# Binding an exposed strand and its hydrophobic flank on a DUF2442 protein

The surface covered by this minibinder comprised an exposed β-strand and a neighbouring patch of aliphatic and aromatic side chains, bordered by loops and short helices. It belongs to a DUF2442 domain-containing protein from Azospirillum, and the sequence used may represent a single domain.

Target sequence: MRWHDAPPVILTVDGDRIASWPLRFCGIMHPEVRQTSTEPGYPPGFEVYSIETSYDGEHWLSLPDALLTEELYEALARIGVDAETGAQERERSERQPMRGGE

Starting binder: QSITLTFNFKFPDPDDPKKLKSRTKETKFKFKNLTIDLITTFDGDTVYLMATVKNKDGKVLFVVSVESEVKNSKDLKDAIKKLFEAIFKELQQ

Here is the predicted structure of the unmutated complex.
Amino acid sequence: MRWHDAPPVILTVDGDRIASWPLRFCGIMHPEVRQTSTEPGYPPGFEVYSIETSYDGEHWLSLPDALLTEELYEALARIGVDAETGAQERERSERQPMRGGE
Amino acid sequence: QSITLTFNFKFPDPDDPKKLKSRTKETKFKFKNLTIDLITTFDGDTVYLMATVKNKDGKVLFVVSVESEVKNSKDLKDAIKKLFEAIFKELQQ
Repeated sequence: MRWHDAPPVILTVDGDRIASWPLRFCGIMHPEVRQTSTEPGYPPGFEVYSIETSYDGEHWLSLPDALLTEELYEALARIGVDAETGAQERERSERQPMRGGE
Repeated sequence: QSITLTFNFKFPDPDDPKKLKSRTKETKFKFKNLTIDLITTFDGDTVYLMATVKNKDGKVLFVVSVESEVKNSKDLKDAIKKLFEAIFKELQQ
């Protein structure tokens, strides 16, 4: 299971951004189920297991339950699918992983 | 964008602290079921911030406070940042 970066938690007061805390998450990508002549297909999905933030950039703490919403999970799931798909494509296009690690 | 916390209160002018009086603002932080009641008190160059965090039923979950020296608007924003870090740490248990 790998950690993915997400847009940060932003604290805004009277229209001013006063804090930005990084956010990361992990979970499991569910593969696409392809359509057949007899069954509908399903797009790929991502199940989020853990969401963390950091106030100092070094120590990561679970995001409080009070901040967890369905909208957040849905947004992170979309990011997770894109990140896992993009990582797989980069790994395939890098035929020699030892040549600079890019 | 994942999460944006928005609080509506006016910053007192920190350059004129002699005009500052105790100010009370109720700020609603909408993550389903939390309410944050914020009390802001200026006393000279010192700000006292006290947040009472409640559930949807009005039950107090905890109270946190910050005392800080404030000479300008940046110092006030830093004090508010410390307050919310304390709130989030309490929420994480």

Every structure and every verdict on binding here came from computation, with no experimental measurement behind it.

In the starting model, the binder's first strand paired with the target backbone at Ile10, Thr12 and Asp14. The binder's helix lay alongside, running from target Asp16 past Trp21 and Tyr55 to Pro64. Each trial mutated the parent, meaning the best design up to that point, and was compared with it. Mutations always refer to the binder.

## The loops and the helix

Trial 1 combined K10G+I80F. Binder Lys10, in the loop after the first strand, made a backbone hydrogen bond to target Asp14, while Ile80 in the helix only grazed target Val13. The variant scored below the parent and was dropped. No reliable bound arrangement emerged. Glycine may have loosened the loop, or phenylalanine may have crowded the helix face, but the two effects could not be separated.

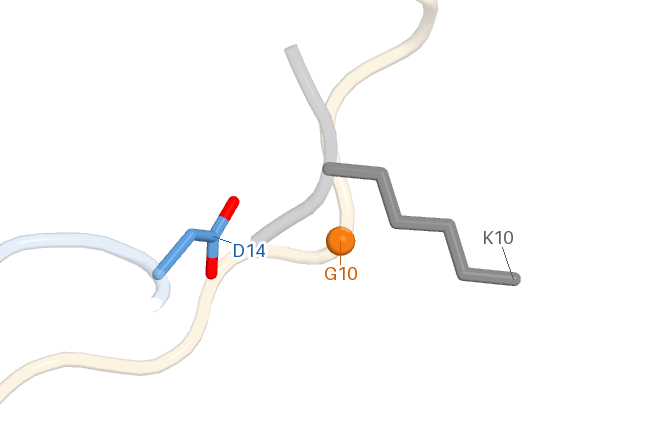
K10G near target Asp14, with the old side chain in gray, the new one in orange and target residues in blue. Dashes in these pictures mark polar contacts in a single prediction; the description keeps to bonds found in a majority of the models.

Trial 2 introduced T4E+F31M+K89I. In the binder, Thr4 on the first strand brushed target Ile10 and Thr12, Phe31 on the second strand rested against target Leu67, and Lys89 in the helix lay on target Tyr55. The modelled interface improved, and this variant became the parent. Met31 reached target Ala66 as well as Leu67, Ile89 kept the tyrosine contact, and Glu4 made only slight contact with target Ile10. A flexible methionine and a nonpolar isoleucine plausibly suited these hydrophobic partners, although neither was tested alone.

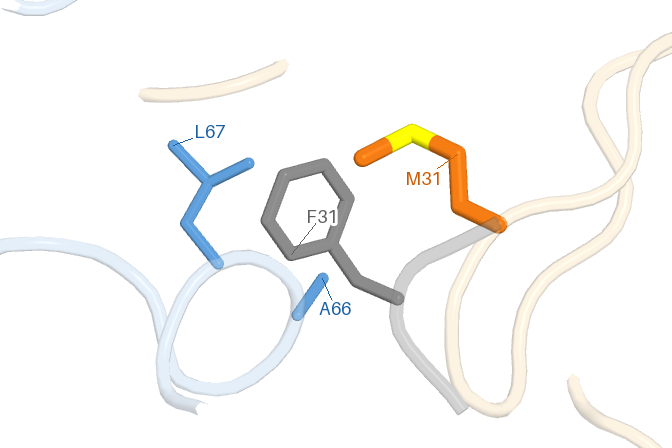
F31M beside target Ala66 and Leu67, with the old binder superimposed on the new pose.

Trial 3 made the mutations K10L+K32E+K77R. Binder Lys10 bonded through its backbone to target Asp14, and Lys32, in another loop, hydrogen-bonded to the backbone of target Leu68. Lys77 in the helix lay against target Asp16 and Ile18, forming a salt bridge with the aspartate. Predicted binding was much weaker, and the parent stayed. The complex could not be modelled with confidence. Arginine preserved the charge at position 77, but the other mutations made the binder more negative, a possible disadvantage against an acidic target.

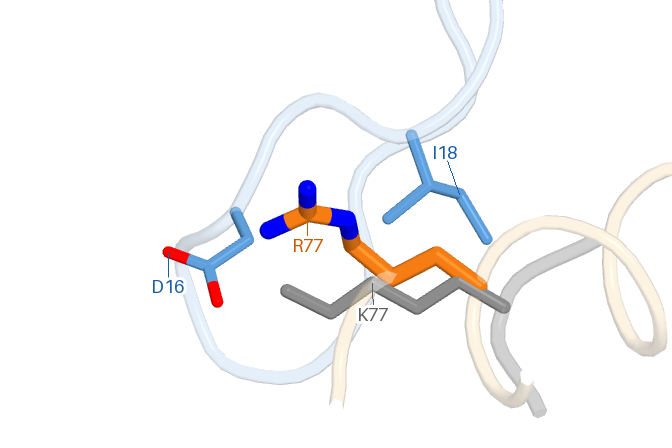
K77R with target Asp16 and Ile18.

Trial 4 tested K32G alone, replacing the binder lysine that bonded to the backbone of target Leu68. The modelled interaction got stronger, and the glycine was carried forward. Gly32 merely skimmed target Ala66, so new contacts did not explain the gain. Glycine can adopt backbone angles that are unfavorable for other residues and may have eased the turn. The lysine's hydrogen bond was evidently dispensable.

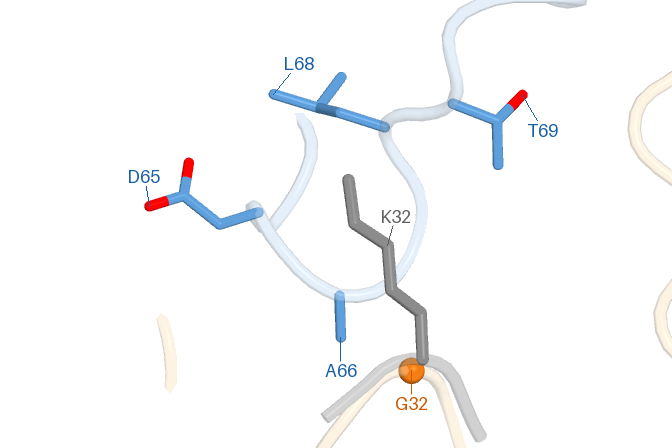
K32G near target Asp65, Ala66, Leu68 and Thr69.

Trial 5 brought together L20I+V63T+Q92S. Binder Leu20, in a loop, and Val63, in the fifth strand, had no persistent target partners. Gln92, at the end of the helix, touched target Leu61 and hydrogen-bonded to the backbone of target Ser62. The design scored above the parent and replaced it. Ser92 kept the hydrogen bond without the leucine contact, and Ile20 and Thr63 still made no lasting contact. The backbone bonds from binder Lys10 and Phe11 to target Asp14 disappeared. These contacts offered no clear explanation for the improvement.

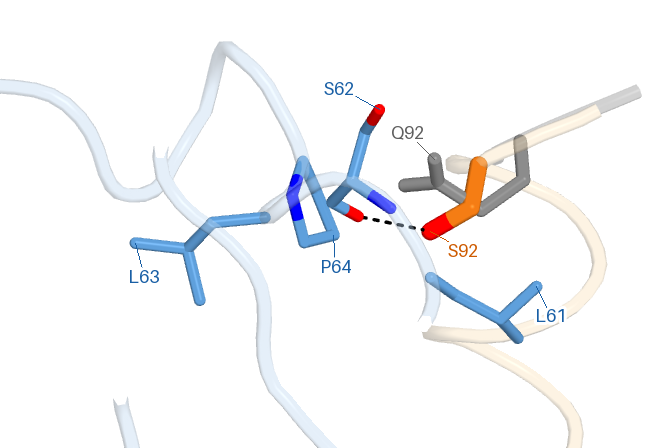
Q92S alongside target Leu61, Ser62, Leu63 and Pro64.

## The paired strand and the helix face beside it

Trial 6 examined Q1N+L5V+L91F. Binder Gln1 lightly touched target Ala75, and Leu91 in the helix sat on target Pro64. Leu5 paired with the target backbone at Ile10 and Thr12 while its side chain met target Val9, Leu11 and Leu67. The modelled interface deteriorated sharply, and the mutations were discarded.

Val5 preserved the pairing but, of those side chains, reached only Leu11. Asn1 settled against target Ala75, Phe91 added target Leu63, and binder Asn33 gained hydrogen bonds to the target backbone. Meanwhile binder Phe88 lost target Tyr55 and Pro64, and binder Ile80 lost target Ile18. The shorter valine probably left a gap, and the larger Phe91 may have displaced the helix.

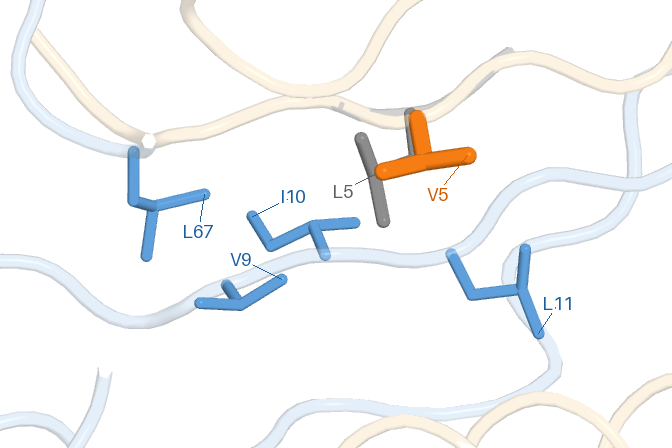
L5V with target Val9, Ile10, Leu11 and Leu67.

Trial 7 paired I3A+F88I. Binder Ile3 on the first strand bonded backbone to backbone with target Ile10 and nestled against target Val9 and Leu72. Phe88 in the helix contacted target Trp21, Tyr55, Pro64 and Leu67. This combination was predicted to weaken binding greatly and was not kept. It yielded no dependable pose. Both replacements removed nonpolar bulk, so the strand and the helix may have lost support together.

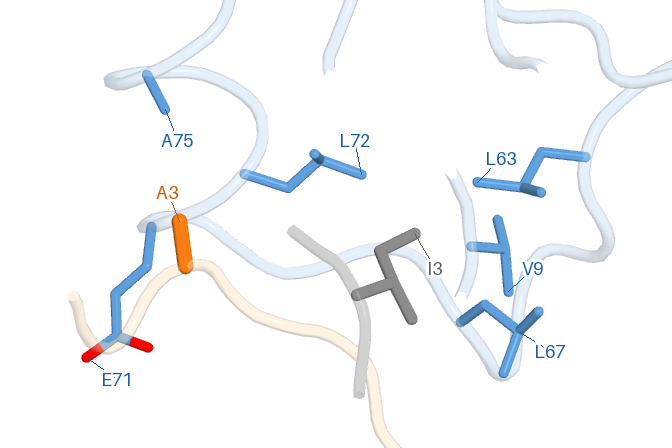
I3A near target Val9, Leu63, Leu67 and Leu72, with the variant superimposed on the earlier design's pose.

Trial 8 applied I3F+E85R+F88Q. Binder Ile3 and Phe88 had the contacts just described, while Glu85 in the helix hydrogen-bonded to target Trp21 and lay against both it and Tyr55. The variant scored far below the parent, which was retained. Again the binder's placement was uncertain. Phenylalanine might have been too bulky at position 3, arginine could not accept a hydrogen bond from the tryptophan's ring NH, and glutamine put a polar group into a hydrophobic site. Any of these could have contributed.

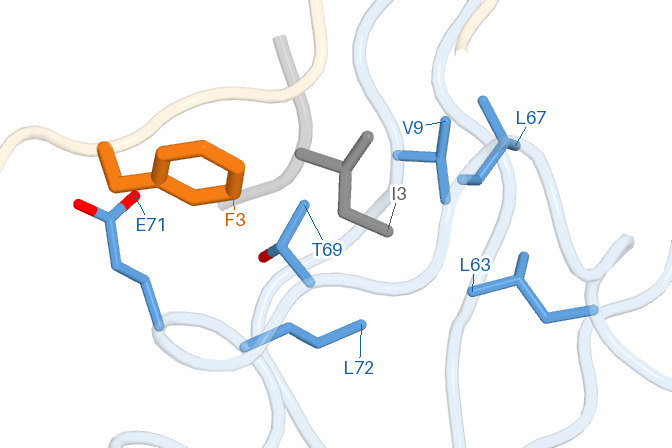
I3F near target Val9, Leu63, Leu67 and Leu72, with the variant overlaid on the earlier design's pose.

Trial 9 isolated I80T, at a binder helix position that now rested on target Ile18. Predicted binding was essentially unchanged, so isoleucine remained. Thr80 touched target Val13 and Ile18, and the backbone bonds from binder Lys10 and Phe11 to target Asp14 returned. Threonine is β-branched like isoleucine, and its methyl group apparently supplied enough nonpolar surface.

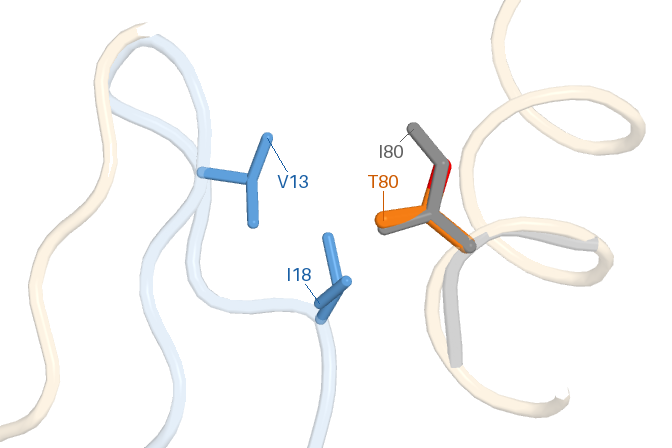
I80T next to target Val13 and Ile18.

Trial 10 tested K10R+K77Y+E85M. In this parent, binder Lys10 only grazed target Asp14, Lys77 formed its salt bridge with target Asp16, and Glu85 hydrogen-bonded to target Trp21. The modelled interaction became much weaker, and the parent was kept. Arg10 found no steady partner. Tyr77 contacted target Val13, Asp16 and Ile18, with a hydrogen bond replacing the salt bridge. Met85 still lay on target Trp21 and Tyr55 but lacked the hydrogen bond. Nonpolar contact thus seemed a poor substitute for the helix's charged groups, though their separate contributions were unresolved.

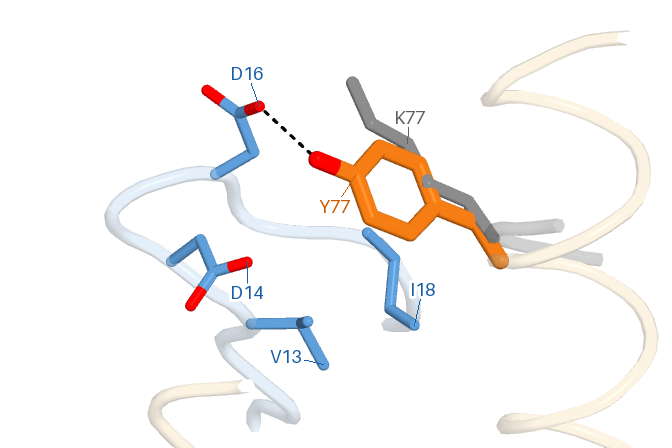
K77Y among target Val13, Asp14, Asp16 and Ile18.

Trial 11 comprised L5I+N8K+K81F. Binder Leu5 joined the strand pairing and contacted target Val9, Leu11 and Leu67. Asn8 in the following loop brushed target Asp14 and Gly15, and Lys81 in the helix lay over target Ala19. Predicted binding fell steeply, and none of the mutations was adopted.

Ile5 retained only target Val9 and the backbone bond to Ile10, while Lys8 scarcely met target Asp14. Phe81 extended onto target Trp21, binder Glu85 lost that tryptophan altogether, and binder Phe88 lost target Pro64. The new ring may have intruded on the glutamate's site. Isoleucine, which branches closer to the backbone than leucine, may also have fitted poorly despite its equal size.

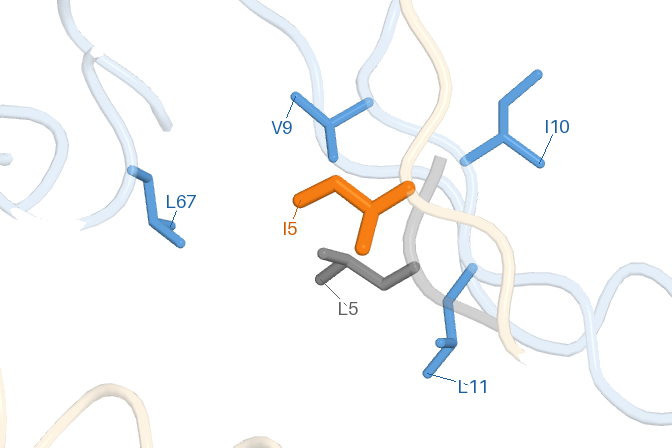
L5I with target Val9, Ile10, Leu11 and Leu67.

## The ends of the paired strand

Trial 12 introduced S2P+N55D. Binder Ser2, just before the first strand, made glancing contact with target Pro7 and Pro8, while Asn55 lay in a loop with no regular target contact. Predicted binding was stronger, making this the new parent. Pro2 sat against target Pro7, and Asp55 remained without a partner. Binder Thr6 now met target Thr12, and binder Lys10 and Phe11 regained their backbone bonds to target Asp14. Proline may have stiffened the entry to the strand, although an indirect effect of Asp55 could not be excluded.

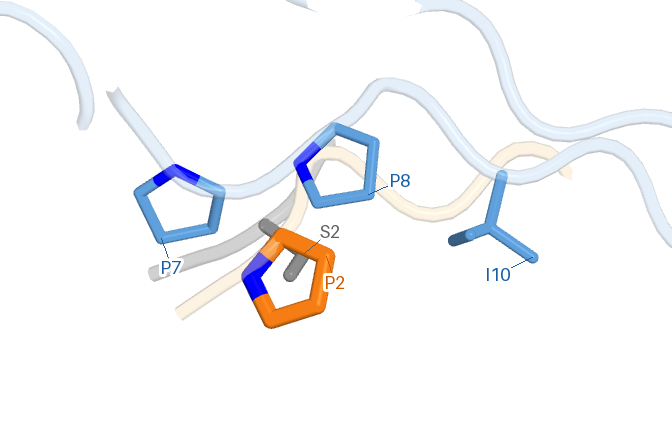
S2P beside target Pro7, Pro8 and Ile10.

Trial 13 combined P2M+N8H+K10R. Binder Pro2 rested on target Pro7, Asn8 skimmed target Asp14 and Gly15, and Lys10 bonded through its backbone to target Asp14. The variant scored about level with the parent, which stayed in place. Met2 spread across target Pro7, Leu72, Ala75 and Leu76, His8 grazed target Asp14, and Arg10 kept the backbone bond. The wider contact brought no net benefit, perhaps because methionine's flexibility offset its reach.

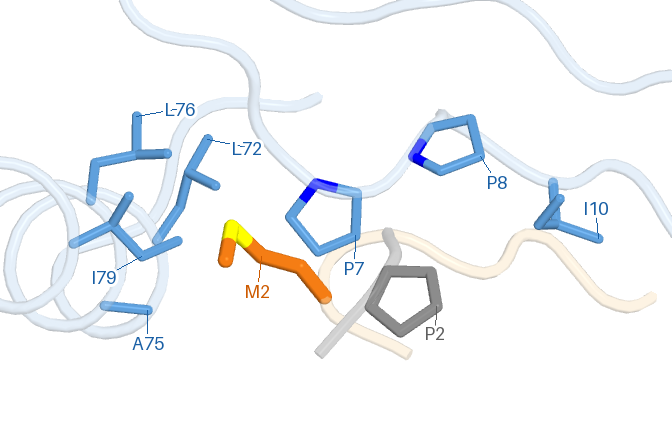
P2M with target Pro7, Leu72, Ala75, Leu76 and nearby residues.

## The Asp14 loop and the aromatic patch

Trial 14 made the mutations F11L+M50E+E85D. Binder Phe11 covered target Val13 and bonded through its backbone to target Asp14. Met50 in the fourth strand had no stable target contact, and Glu85 engaged target Trp21 and Tyr55. The modelled interface deteriorated markedly, so the variant was set aside.

Neither Leu11 nor Glu50 held a target contact, and Asp85 hardly reached Trp21. Binder Leu5 also lost target Leu67, Lys10 lost its bond to target Asp14, and Phe88 lost target Pro64. Aspartate has glutamate's charge but is one methylene shorter, suggesting that reach mattered at position 85. The smaller Leu11, or a disturbance of the binder's fold by Glu50, could also have been responsible.

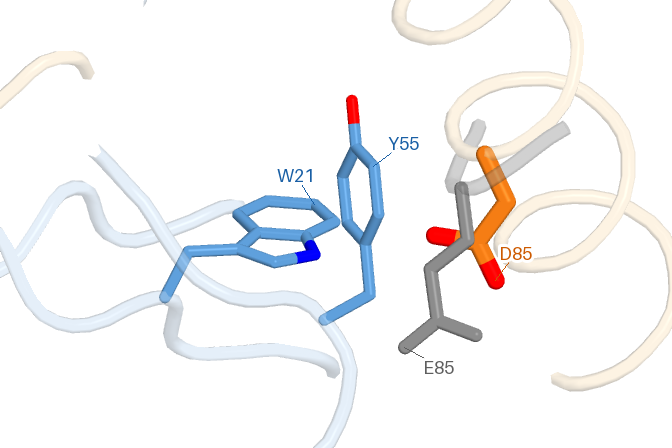
E85D near target Trp21 and Tyr55.

Trial 15 examined L5A+K10R+K77F. Binder Leu5 paired with the target strand and touched target Leu11 and Leu67, Lys10 bonded to target Asp14, and Lys77 formed the salt bridge with target Asp16. The set was predicted to weaken binding severely and was abandoned. No trustworthy complex was obtained. Alanine removed most of the side chain at position 5 and phenylalanine could not form a salt bridge, either of which might have undermined the interface.

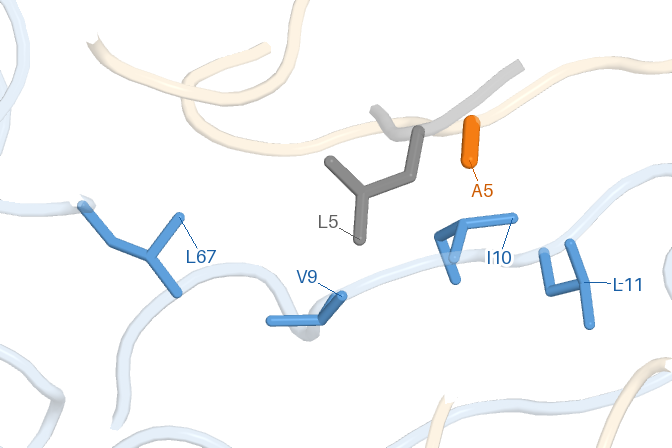
L5A with target Val9, Ile10, Leu11 and Leu67.

Trial 16 tested K10R by itself, at the binder residue whose backbone bonded to target Asp14. The modelled interaction held steady, and lysine was kept. Arg10 made the same bond, as expected for a conservative exchange at a backbone contact. This suggested that the large losses in trials 10 and 15 arose from the accompanying mutations.

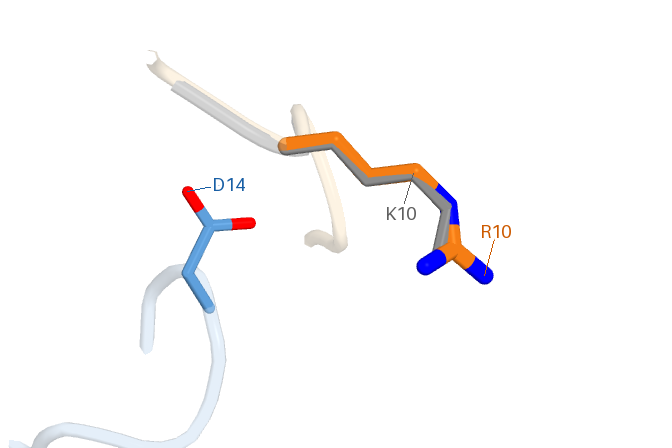
K10R next to target Asp14.

Trial 17 made the single mutation F88L, where the binder's ring contacted target Trp21, Tyr55, Pro64 and Leu67. Predicted binding was weaker, and phenylalanine stayed. Leu88 kept target Trp21 and picked up Thr53 but lost the other partners. Binder Leu34 and Ser92 gained contacts, while Leu5, Phe9 and Lys10 each lost one. Hydrophobicity alone appeared insufficient: a broad, flat ring probably spanned this site better, consistent with the isoleucine and glutamine variants.

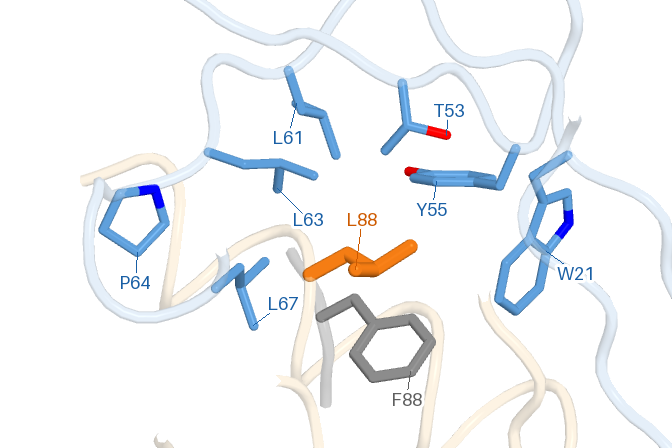
F88L among target Trp21, Thr53, Tyr55, Pro64 and Leu67.

Trial 18 paired F7M+E85A. Binder Phe7 on the first strand lay against target Leu11 and paired with the backbone at target Thr12 and Asp14. Glu85 hydrogen-bonded to target Trp21 and touched Tyr55. The variant scored below the parent and was not carried forward. Met7 contacted target Leu11 and Val13 but lost the Asp14 bond, and Ala85 retained only target Tyr55. Shortened strand pairing and the loss of the tryptophan interaction were both plausible causes.

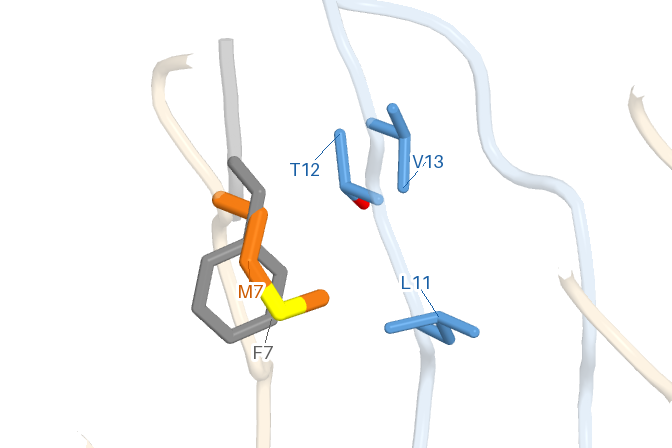
F7M with target Leu11, Thr12 and Val13.

## The complete interface

The best design was the one from trial 12, carrying S2P+T4E+L20I+F31M+K32G+N55D+V63T+K89I+Q92S. It scored far above the starting binder, and its interface was predicted with confidence.

Final binder: QPIELTFNFKFPDPDDPKKIKSRTKETKFKMGNLTIDLITTFDGDTVYLMATVKDKDGKVLFTVSVESEVKNSKDLKDAIKKLFEAIFIELSQ

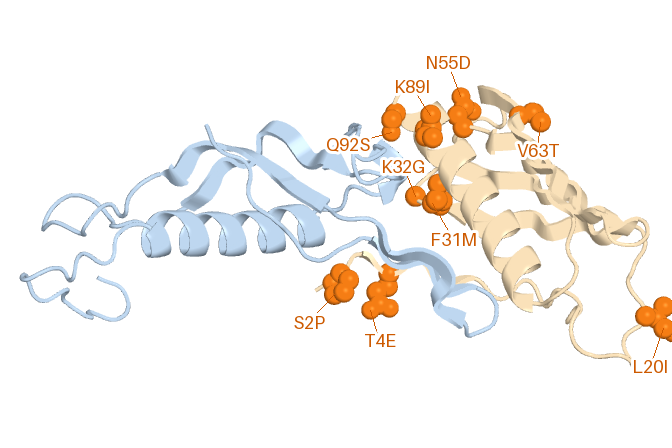
The final complex, with the target in pale blue, the binder in pale orange and side chains that differ from the start as orange spheres.

The predictions favored a binder strand paired with target Ile10, Thr12 and Asp14 and backed by well-fitted hydrophobic side chains. These were binder Ile3 against target Val9, Leu63 and Leu72, Leu5 and Phe7 against target Leu11, and Phe9 and Phe11 over target Val13. Every variant that shortened Leu5 or moved its branch point scored far lower, though always alongside other mutations.

On the binder helix, the clearest computed preference was for an aromatic ring at position 88, among target Trp21, Tyr55, Pro64 and Leu67. Results from combined mutations also favored keeping Glu85, long enough to hydrogen-bond to target Trp21, and Lys77 opposite target Asp16. At the binder's rim, glycine was preferred at position 32, while Pro2, Met31, Ile89 and Ser92 arrived in favorable combinations. Position 10 tolerated arginine and position 80 threonine. The models argued against shrinking the hydrophobic anchors, trading the helix's polar partners for nonpolar bulk, or assuming that a side chain with more neighbours makes a better interface.